Mutating a nanobody against an AraC/XylS-type domain

The target is an HTH araC/xylS-type domain-containing protein from Actinomycetes.

Target sequence: MQLAFRRHLDLTPMAYLRQVRLGRAHEDLLAGGGPVTSVAHRWGYAHAGRFAVDYRRAYGVPPSETLRKNT

Starting nanobody, numbered sequentially along the chain: QVQLVESGGGLVQAGGSLRLSCAASGSIFGIAFEGWYRQAPGKQRELVATIYSDGSTNYADSVKGRFTISRDNAKNTVYLQMNSLKPEDTAVYYCRHVLRRGPGYLDYWGQGTQVTVSS

A model of the two together, with the target as the first chain:
């Protein structure tokens, strides 16, 4: 029981950090702050492509769409 | 309900300075970000400057080095210090407050203040 819970807990901190970073990136885009590549780099993504995949999974739209709607 | 009141706009010669203020009334806890936007006649509204909840800032390239956004938490007021003004800065300037409320956001805009920069 505790071993499976510990492995889940190890994944939970990393998943939590990703959610926090994506939330901050989301607010940057809501503010109209871009370009998308700068937002991605600010929040720890070396590549805008991986950022866009993670962002779309979390928010249902590409980051460029959030940016465009708020500029 | 939150109401935003901009002030400090006006007519100024090129090279001059203005300081815009945005005073917020009502409940303003849970700030995600605050910002200044501008719209020139016949153009789309554009971001000028943002200040985030952690105090970090972001600026449009056209104003970097000339404009500074700041926040006075005690007065619930956000400022835009505009130096070295150019005729291209002529626009209506709007402040915006975005507050976190649970899973969503509340989005408030001021009525705008005119800035006119003469050559």
């Amino acid at each position: 029981m505790q071993l499976a819970f510990r492995r889940h807990l190890d994944l939970t901190p990393m998943a939590y950090l990703r959610q926090v970073r994506l939330g901050r990136a989301h607010e940057d885009l809501l503010a109209g702050g871009g370009p998308v590549t700068s937002v991605a780099h600010r929040w720890g993504y070396a590549h805008a492509g991986r950022f866009a995949v993670d962002y779309r999974r979390a928010y249902g739209v590409p980051p460029s769409e959030t940016l465009r709607k708020n500029t | 309900q939150v109401q935003l009141v901009e002030s400090g706009g006006g007519l100024v010669q090129a090279g001059g300075s203005l300081r815009l203020s945005c005073a917020a009334s009502g409940s303003i806890f849970g700030i995600a970000f605050e910002g200044w936007y501008r719209q020139a006649p016949g153009k789309q509204r554009e971001l000028v400057a943002t200040i985030y909840s952690d105090g970090s800032t972001n600026y449009a390239d056209s104003v970097k080095g000339r404009f500074t956004i700041s926040r006075d938490n005690a007065k619930n007021t956000v400022y835009l210090q505009m130096n070295s003004l150019k005729p291209e800065d002529t626009a209506v300037y709007y402040c915006r407050h975005v507050l976190r409320r649970g899973p969503g956001y509340l989005d408030y805009w001021g009525q705008g203040t005119q800035v006119t920069v003469s050559s």

All structures and outcomes here are computed predictions, not measurements.

What does V98I/D107S do to the starting nanobody?

Prediction: The variant is a poorer predicted binder. Neither CDR3 position steadily touches the target, before or after. Nanobody Y37 gains packing against target A31, and nanobody R100 no longer lies near the like charge of target R24. These contacts do not explain the decline. The starting design remains the running best.

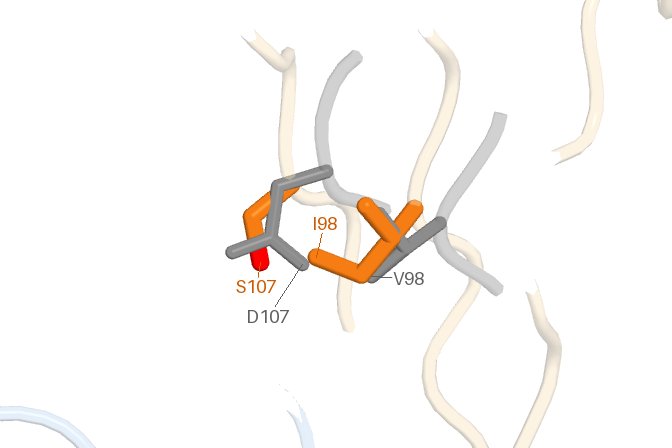
V98I/D107S, with no target residue close enough to draw; close-ups show old side chains in gray, new ones in orange and target residues in blue. Throughout, dashed lines are the polar contacts of just the one model drawn; a bond that most other predictions lack is treated as absent in the text.

How does T50S/S56G/V98I compare with the starting design?

Prediction: It is computed to be favorable. The pose shifts, and nanobody I98 rests against target L30 and A31, which valine did not steadily reach. In CDR2, S50 gives up threonine's faint contact with target A31, G56 grazes target R24, and Y52 gains packing against target R24, E27 and W43. Nanobody Y37 and R96 lose hydrogen bonds to the backbone of target A31 and L30, respectively. The smaller CDR2 residues may allow a fit that isoleucine can exploit, though no mutation is isolated. This becomes the running best.

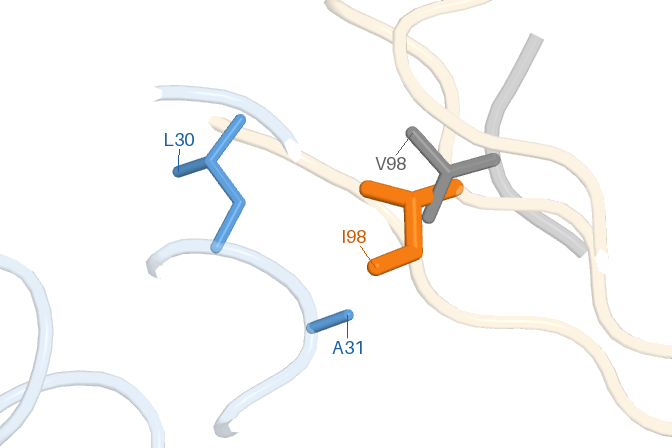
V98I beside target L30 and A31.

What follows from adding S53R/D54W/N58Y?

Prediction: This is predicted to diminish binding sharply, leaving no reliable pose. In the running best, CDR2 residue S53 hydrogen-bonds to target E27 through both side chain and backbone, D54 forms a salt bridge with target R24, and N58 lies against target R42. The bulkier replacements remove the hydroxyl and the negative charge, and may also crowd the site. The variant is dropped.

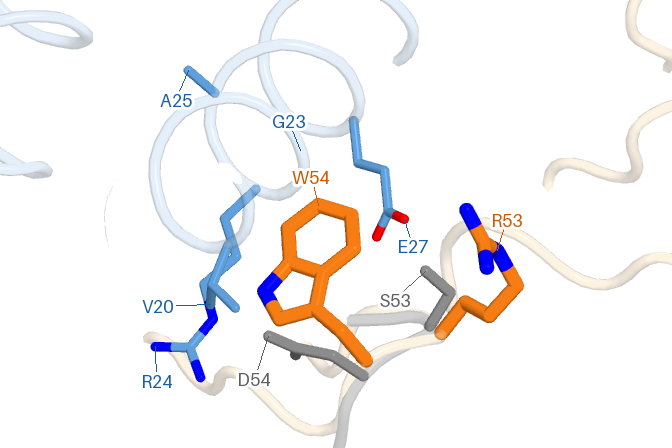
D54W and S53R, overlaid on the earlier pose, near target R24 and E27.

How does the running best respond to I28T/S50T/I98V?

Prediction: The combination is computed to be unfavorable. Nanobody positions 28 and 50 make no steady contact either way, while V98 loses isoleucine's hold on target L30 and A31. Nanobody R96 trades its backbone partner, target A31, for L30, and nanobody Y37 regains its bond to target A31. The lost nonpolar packing plausibly outweighs that recovery, and the running best stands.

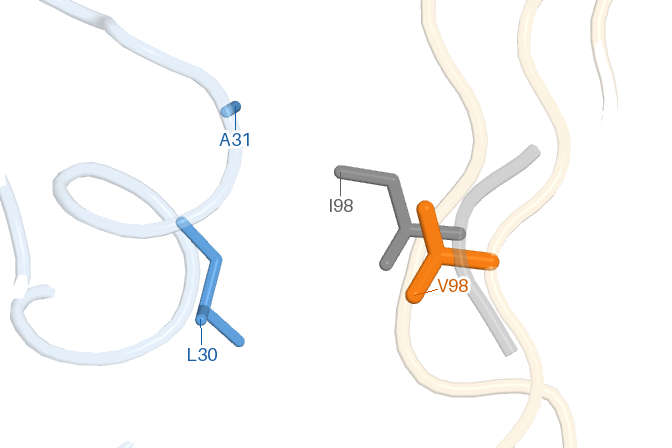
I98V next to target L30 and A31.

What happens with Y52W/D54Y in CDR2?

Prediction: The pair is predicted to be strongly deleterious, and the complex cannot be modelled with confidence. Nanobody Y52 normally nestles among target R24, E27, D28 and W43 and hydrogen-bonds to D28. Tryptophan is larger and lacks that hydroxyl, while tyrosine at nanobody position 54 cannot form a salt bridge with target R24. Either change could be responsible, and neither is kept.

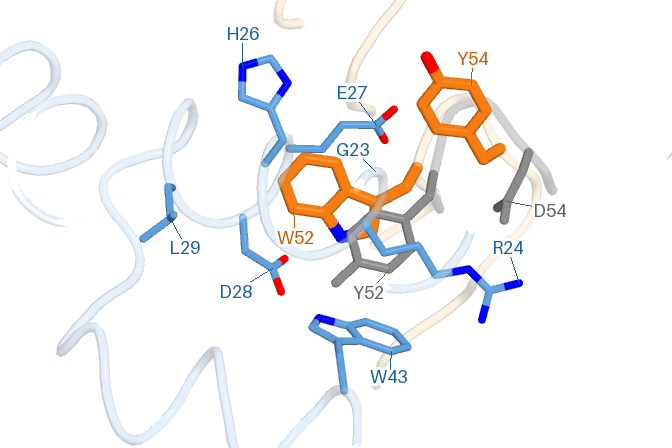
D54Y and Y52W, placed on the earlier pose, with target R24, E27, D28 and W43.

How does D54S/R96S/I98V fare?

Prediction: It is a far poorer predicted binder, with no dependable pose, and is discarded. Serine removes the charge with which nanobody D54 meets target R24. In CDR3, serine probably cannot reach the backbone of target A31 as R96 does, and valine shortens the side chain covering target L30 and A31. Both loops may lose their footing together.

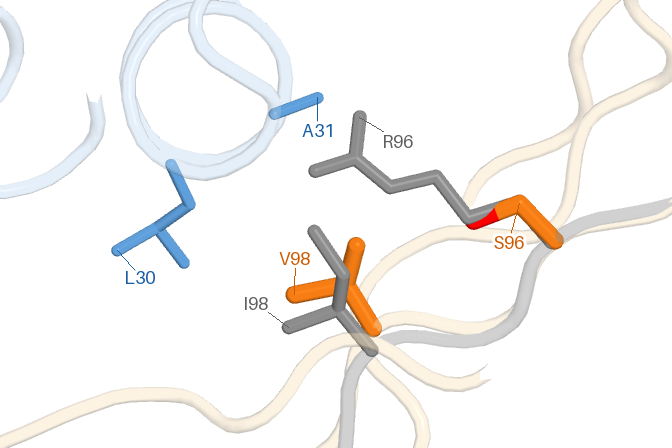
I98V and R96S, superimposed on the earlier pose, beside target L30 and A31.

What is the effect of A32S/I98V?

Prediction: Binding is predicted to diminish greatly. CDR1 position 32 only brushes target E27 and L30, whether alanine or serine, while nanobody V98 again loses contact with target L30 and A31. That missing packing may contribute, but the contacts do not account for so large a drop. The running best is unchanged.

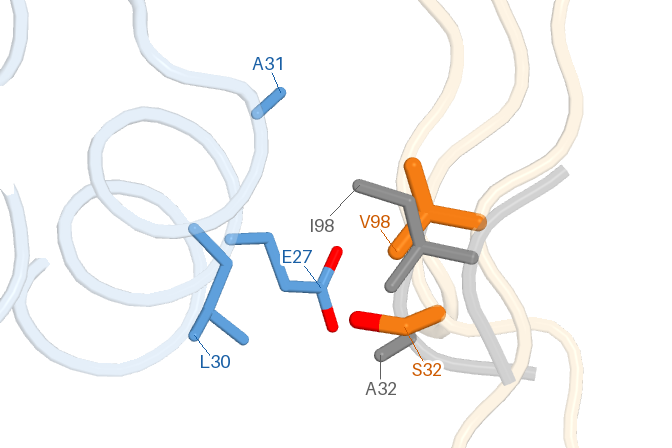
I98V and A32S with target E27, L30 and A31.

Where does A32Y/D54Y leave the design?

Prediction: The variant is computed to be highly unfavorable, and its placement is uncertain. Nanobody A32 already sits at the edge of target E27 and L30, so a tyrosine ring may not fit. The charge pairing of nanobody D54 with target R24 is also removed. Neither mutation carries forward.

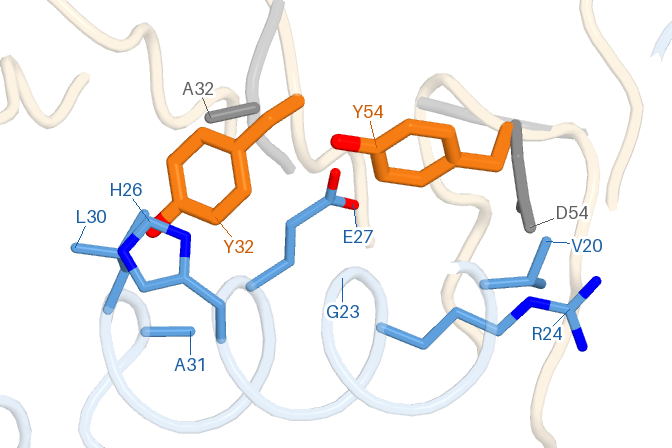
D54Y and A32Y, set on the earlier pose, near target R24, E27 and L30.

What does D54R/N58W do?

Prediction: It is predicted to be severely deleterious, yielding no trustworthy pose, and is set aside. Arginine at nanobody position 54 would face target R24 with a like charge, probably turning attraction into repulsion. Tryptophan adds considerable bulk where nanobody N58 meets target R42. Their effects cannot be separated.

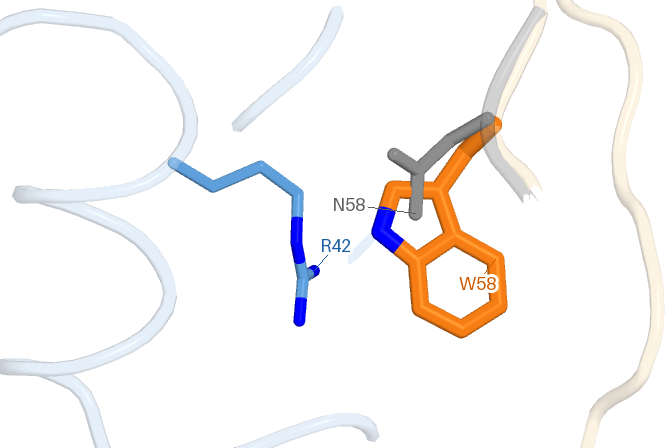
N58W, overlaid on the earlier pose, beside target R42.

How does Y52R/S53V compare with the running best?

Prediction: This is a much poorer predicted binder, for which no convincing pose emerges. Arginine at nanobody position 52 might seem suited to target E27 and D28, but it gives up the aromatic ring and brings positive charge near target R24. Valine at nanobody position 53 has no hydroxyl to offer target E27. The pair is not retained.

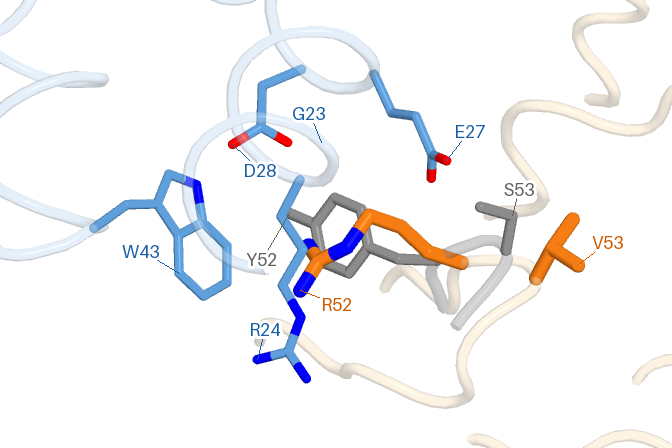
Y52R and S53V, placed on the earlier pose, with target R24, E27, D28 and W43.

What comes of I28T/G30S in CDR1?

Prediction: The pair is predicted to boost binding and becomes the running best. Neither nanobody position steadily contacts the target before or after, so the contacts offer no explanation. An indirect effect on loop shape is possible. I28T also appeared in an unfavorable variant, so its own contribution is unclear.

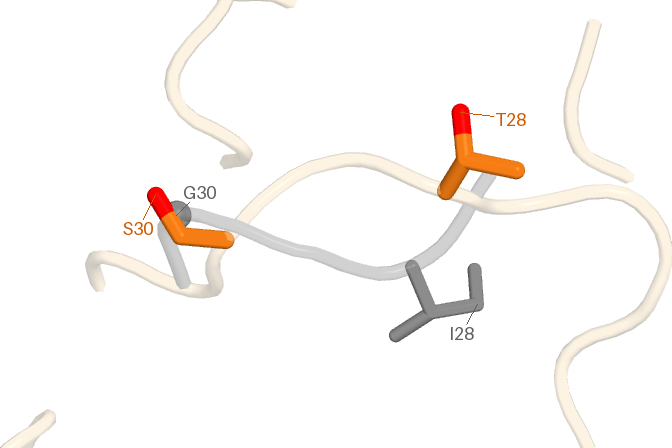
I28T/G30S, with no target residue near enough to show.

How does this design respond to F33V/Y52F/D54T?

Prediction: The change is computed to be very unfavorable. The pose shifts, and nanobody V33 keeps phenylalanine's contact with target A31 but loses E27. Nanobody F52 still touches target D28 and W43, but loses the hydrogen bond to D28 and the packing against R24 and E27. Nanobody T54 merely grazes target R24, and nanobody S53 lets go of target E27. New contacts, including a hydrogen bond from nanobody N58 to target R42, apparently cannot replace this network. The running best stays.

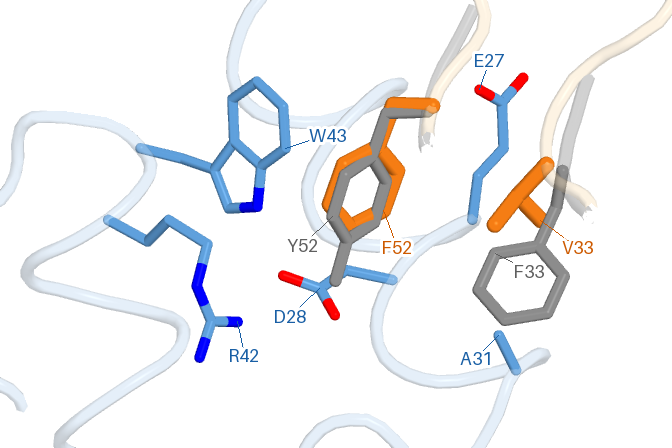
Y52F and F33V, with the old nanobody laid onto the new pose, near target E27, D28, A31 and W43.

What does F33P/Y52V/I98V bring?

Prediction: Binding is predicted to diminish steeply, and the model finds no credible pose. All these mutations shrink interface side chains: nanobody F33 against target E27 and A31, nanobody Y52 around target D28 and W43, and nanobody I98 over target L30 and A31. Too little complementary surface may remain, and proline could also distort CDR1. None is kept.

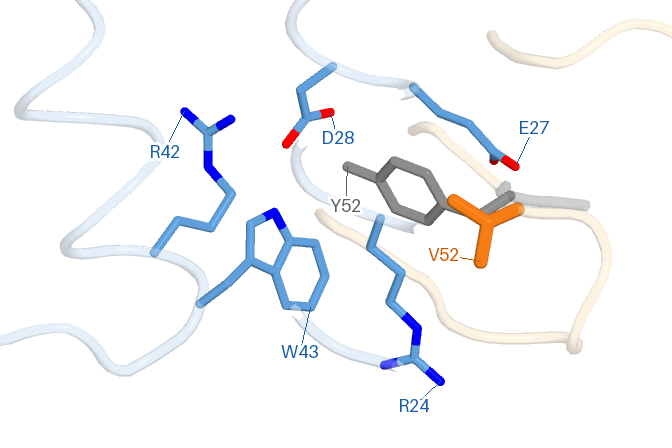
Y52V, superimposed on the earlier pose, with target R24, E27, D28 and W43.

How does F29S/I51L/D107S fare?

Prediction: It is a better predicted binder and takes over as the running best. None of these nanobody positions, spread across the CDRs, steadily touches the target in either form. Nanobody Y37 recovers its hydrogen bond to the backbone of target A31, while nanobody N58 and R96 lose packing against target R42 and A31, respectively. The benefit seems indirect and cannot be assigned to one mutation.

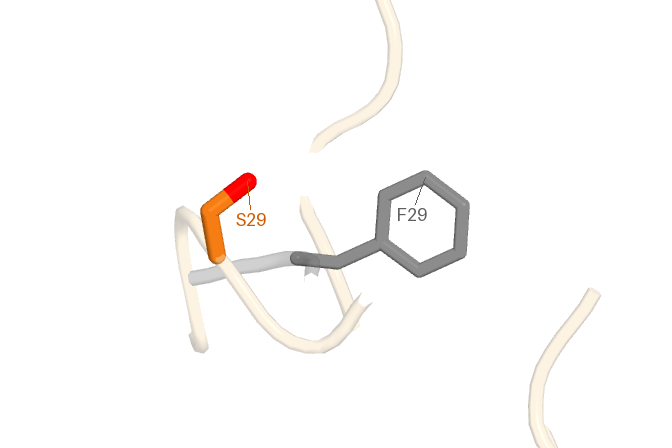
F29S, with no target residue within drawing distance.

What happens on adding S50T/G56I/I98V?

Prediction: The set is predicted to be strongly deleterious and is dropped. Nanobody position 50 swaps a faint contact with target D28 for one with A31, I56 only skims target R24 as glycine did, and V98 loses target L30 and A31. Despite some new contacts elsewhere, nanobody Y52 loses packing against target R24 and W43, and nanobody S53 loses its backbone hydrogen bond to target E27. Larger residues at nanobody positions 50 and 56 may unseat CDR2.

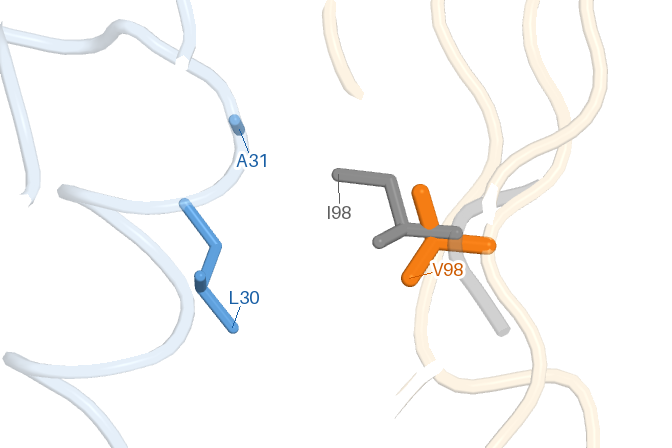
I98V alongside target L30 and A31.

What is the effect of A32G/S107D?

Prediction: The pair is computed to be unfavorable and is not kept. Nanobody G32 still brushes target E27 but loses alanine's light touch on L30, and nanobody position 107 remains out of steady contact. The other contact changes seen with F29S/I51L/D107S reverse, including the bond from nanobody Y37 to target A31. Glycine may loosen CDR1, but either mutation could be responsible.

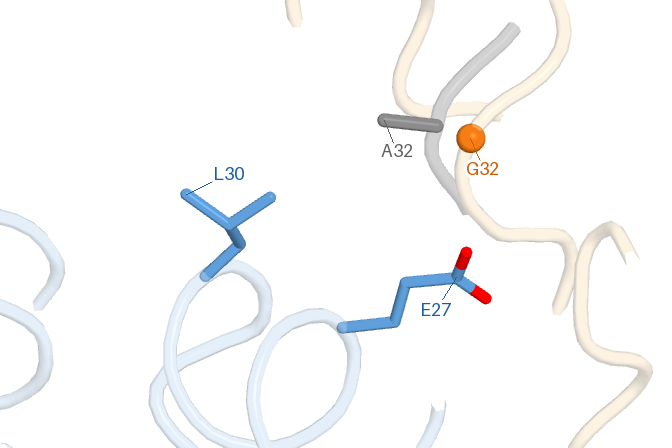
A32G near target E27 and L30.

The best design overall carries I28T/F29S/G30S/T50S/I51L/S56G/V98I/D107S. It is a far better predicted binder than the start, with a confidently modelled interface.

Final sequence: QVQLVESGGGLVQAGGSLRLSCAASGSTSSIAFEGWYRQAPGKQRELVASLYSDGGTNYADSVKGRFTISRDNAKNTVYLQMNSLKPEDTAVYYCRHILRRGPGYLSYWGQGTQVTVSS

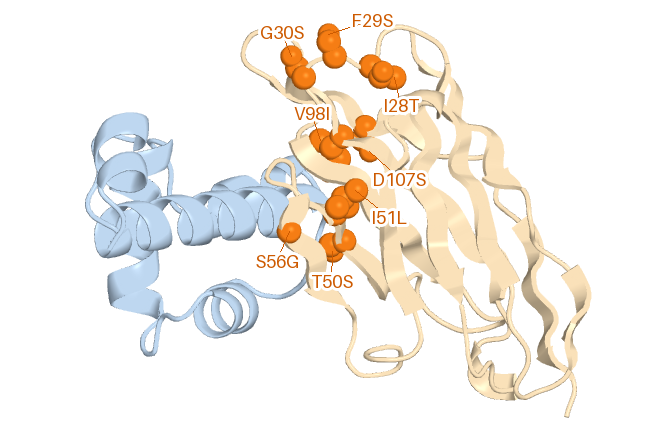
The whole final complex, with the target pale blue, the nanobody pale orange and side chains that differ from the start as orange spheres.

The predictions favor a nanobody that matches the charged, helical patch at target R24, E27 and D28 with CDR2. That means tyrosine at nanobody position 52, for its ring and its hydrogen bond to target D28, a small hydroxyl at 53 for target E27, and a negative charge at 54 for target R24. Around target L30 and A31, they favor nonpolar cover from nanobody F33, I98 and Y105, the last also hydrogen-bonding to target H26. Nanobody Y37 and R96 supply hydrogen bonds to the backbone of target A31.

Because mutations come in groups, individual preferences remain inferences. The predictions favor keeping nanobody positions 50 and 56 small and 32 as alanine. They argue against adding bulk at nanobody positions 52 to 54 or 58, shrinking F33, Y52, R96 or I98, and removing or reversing the charge of D54.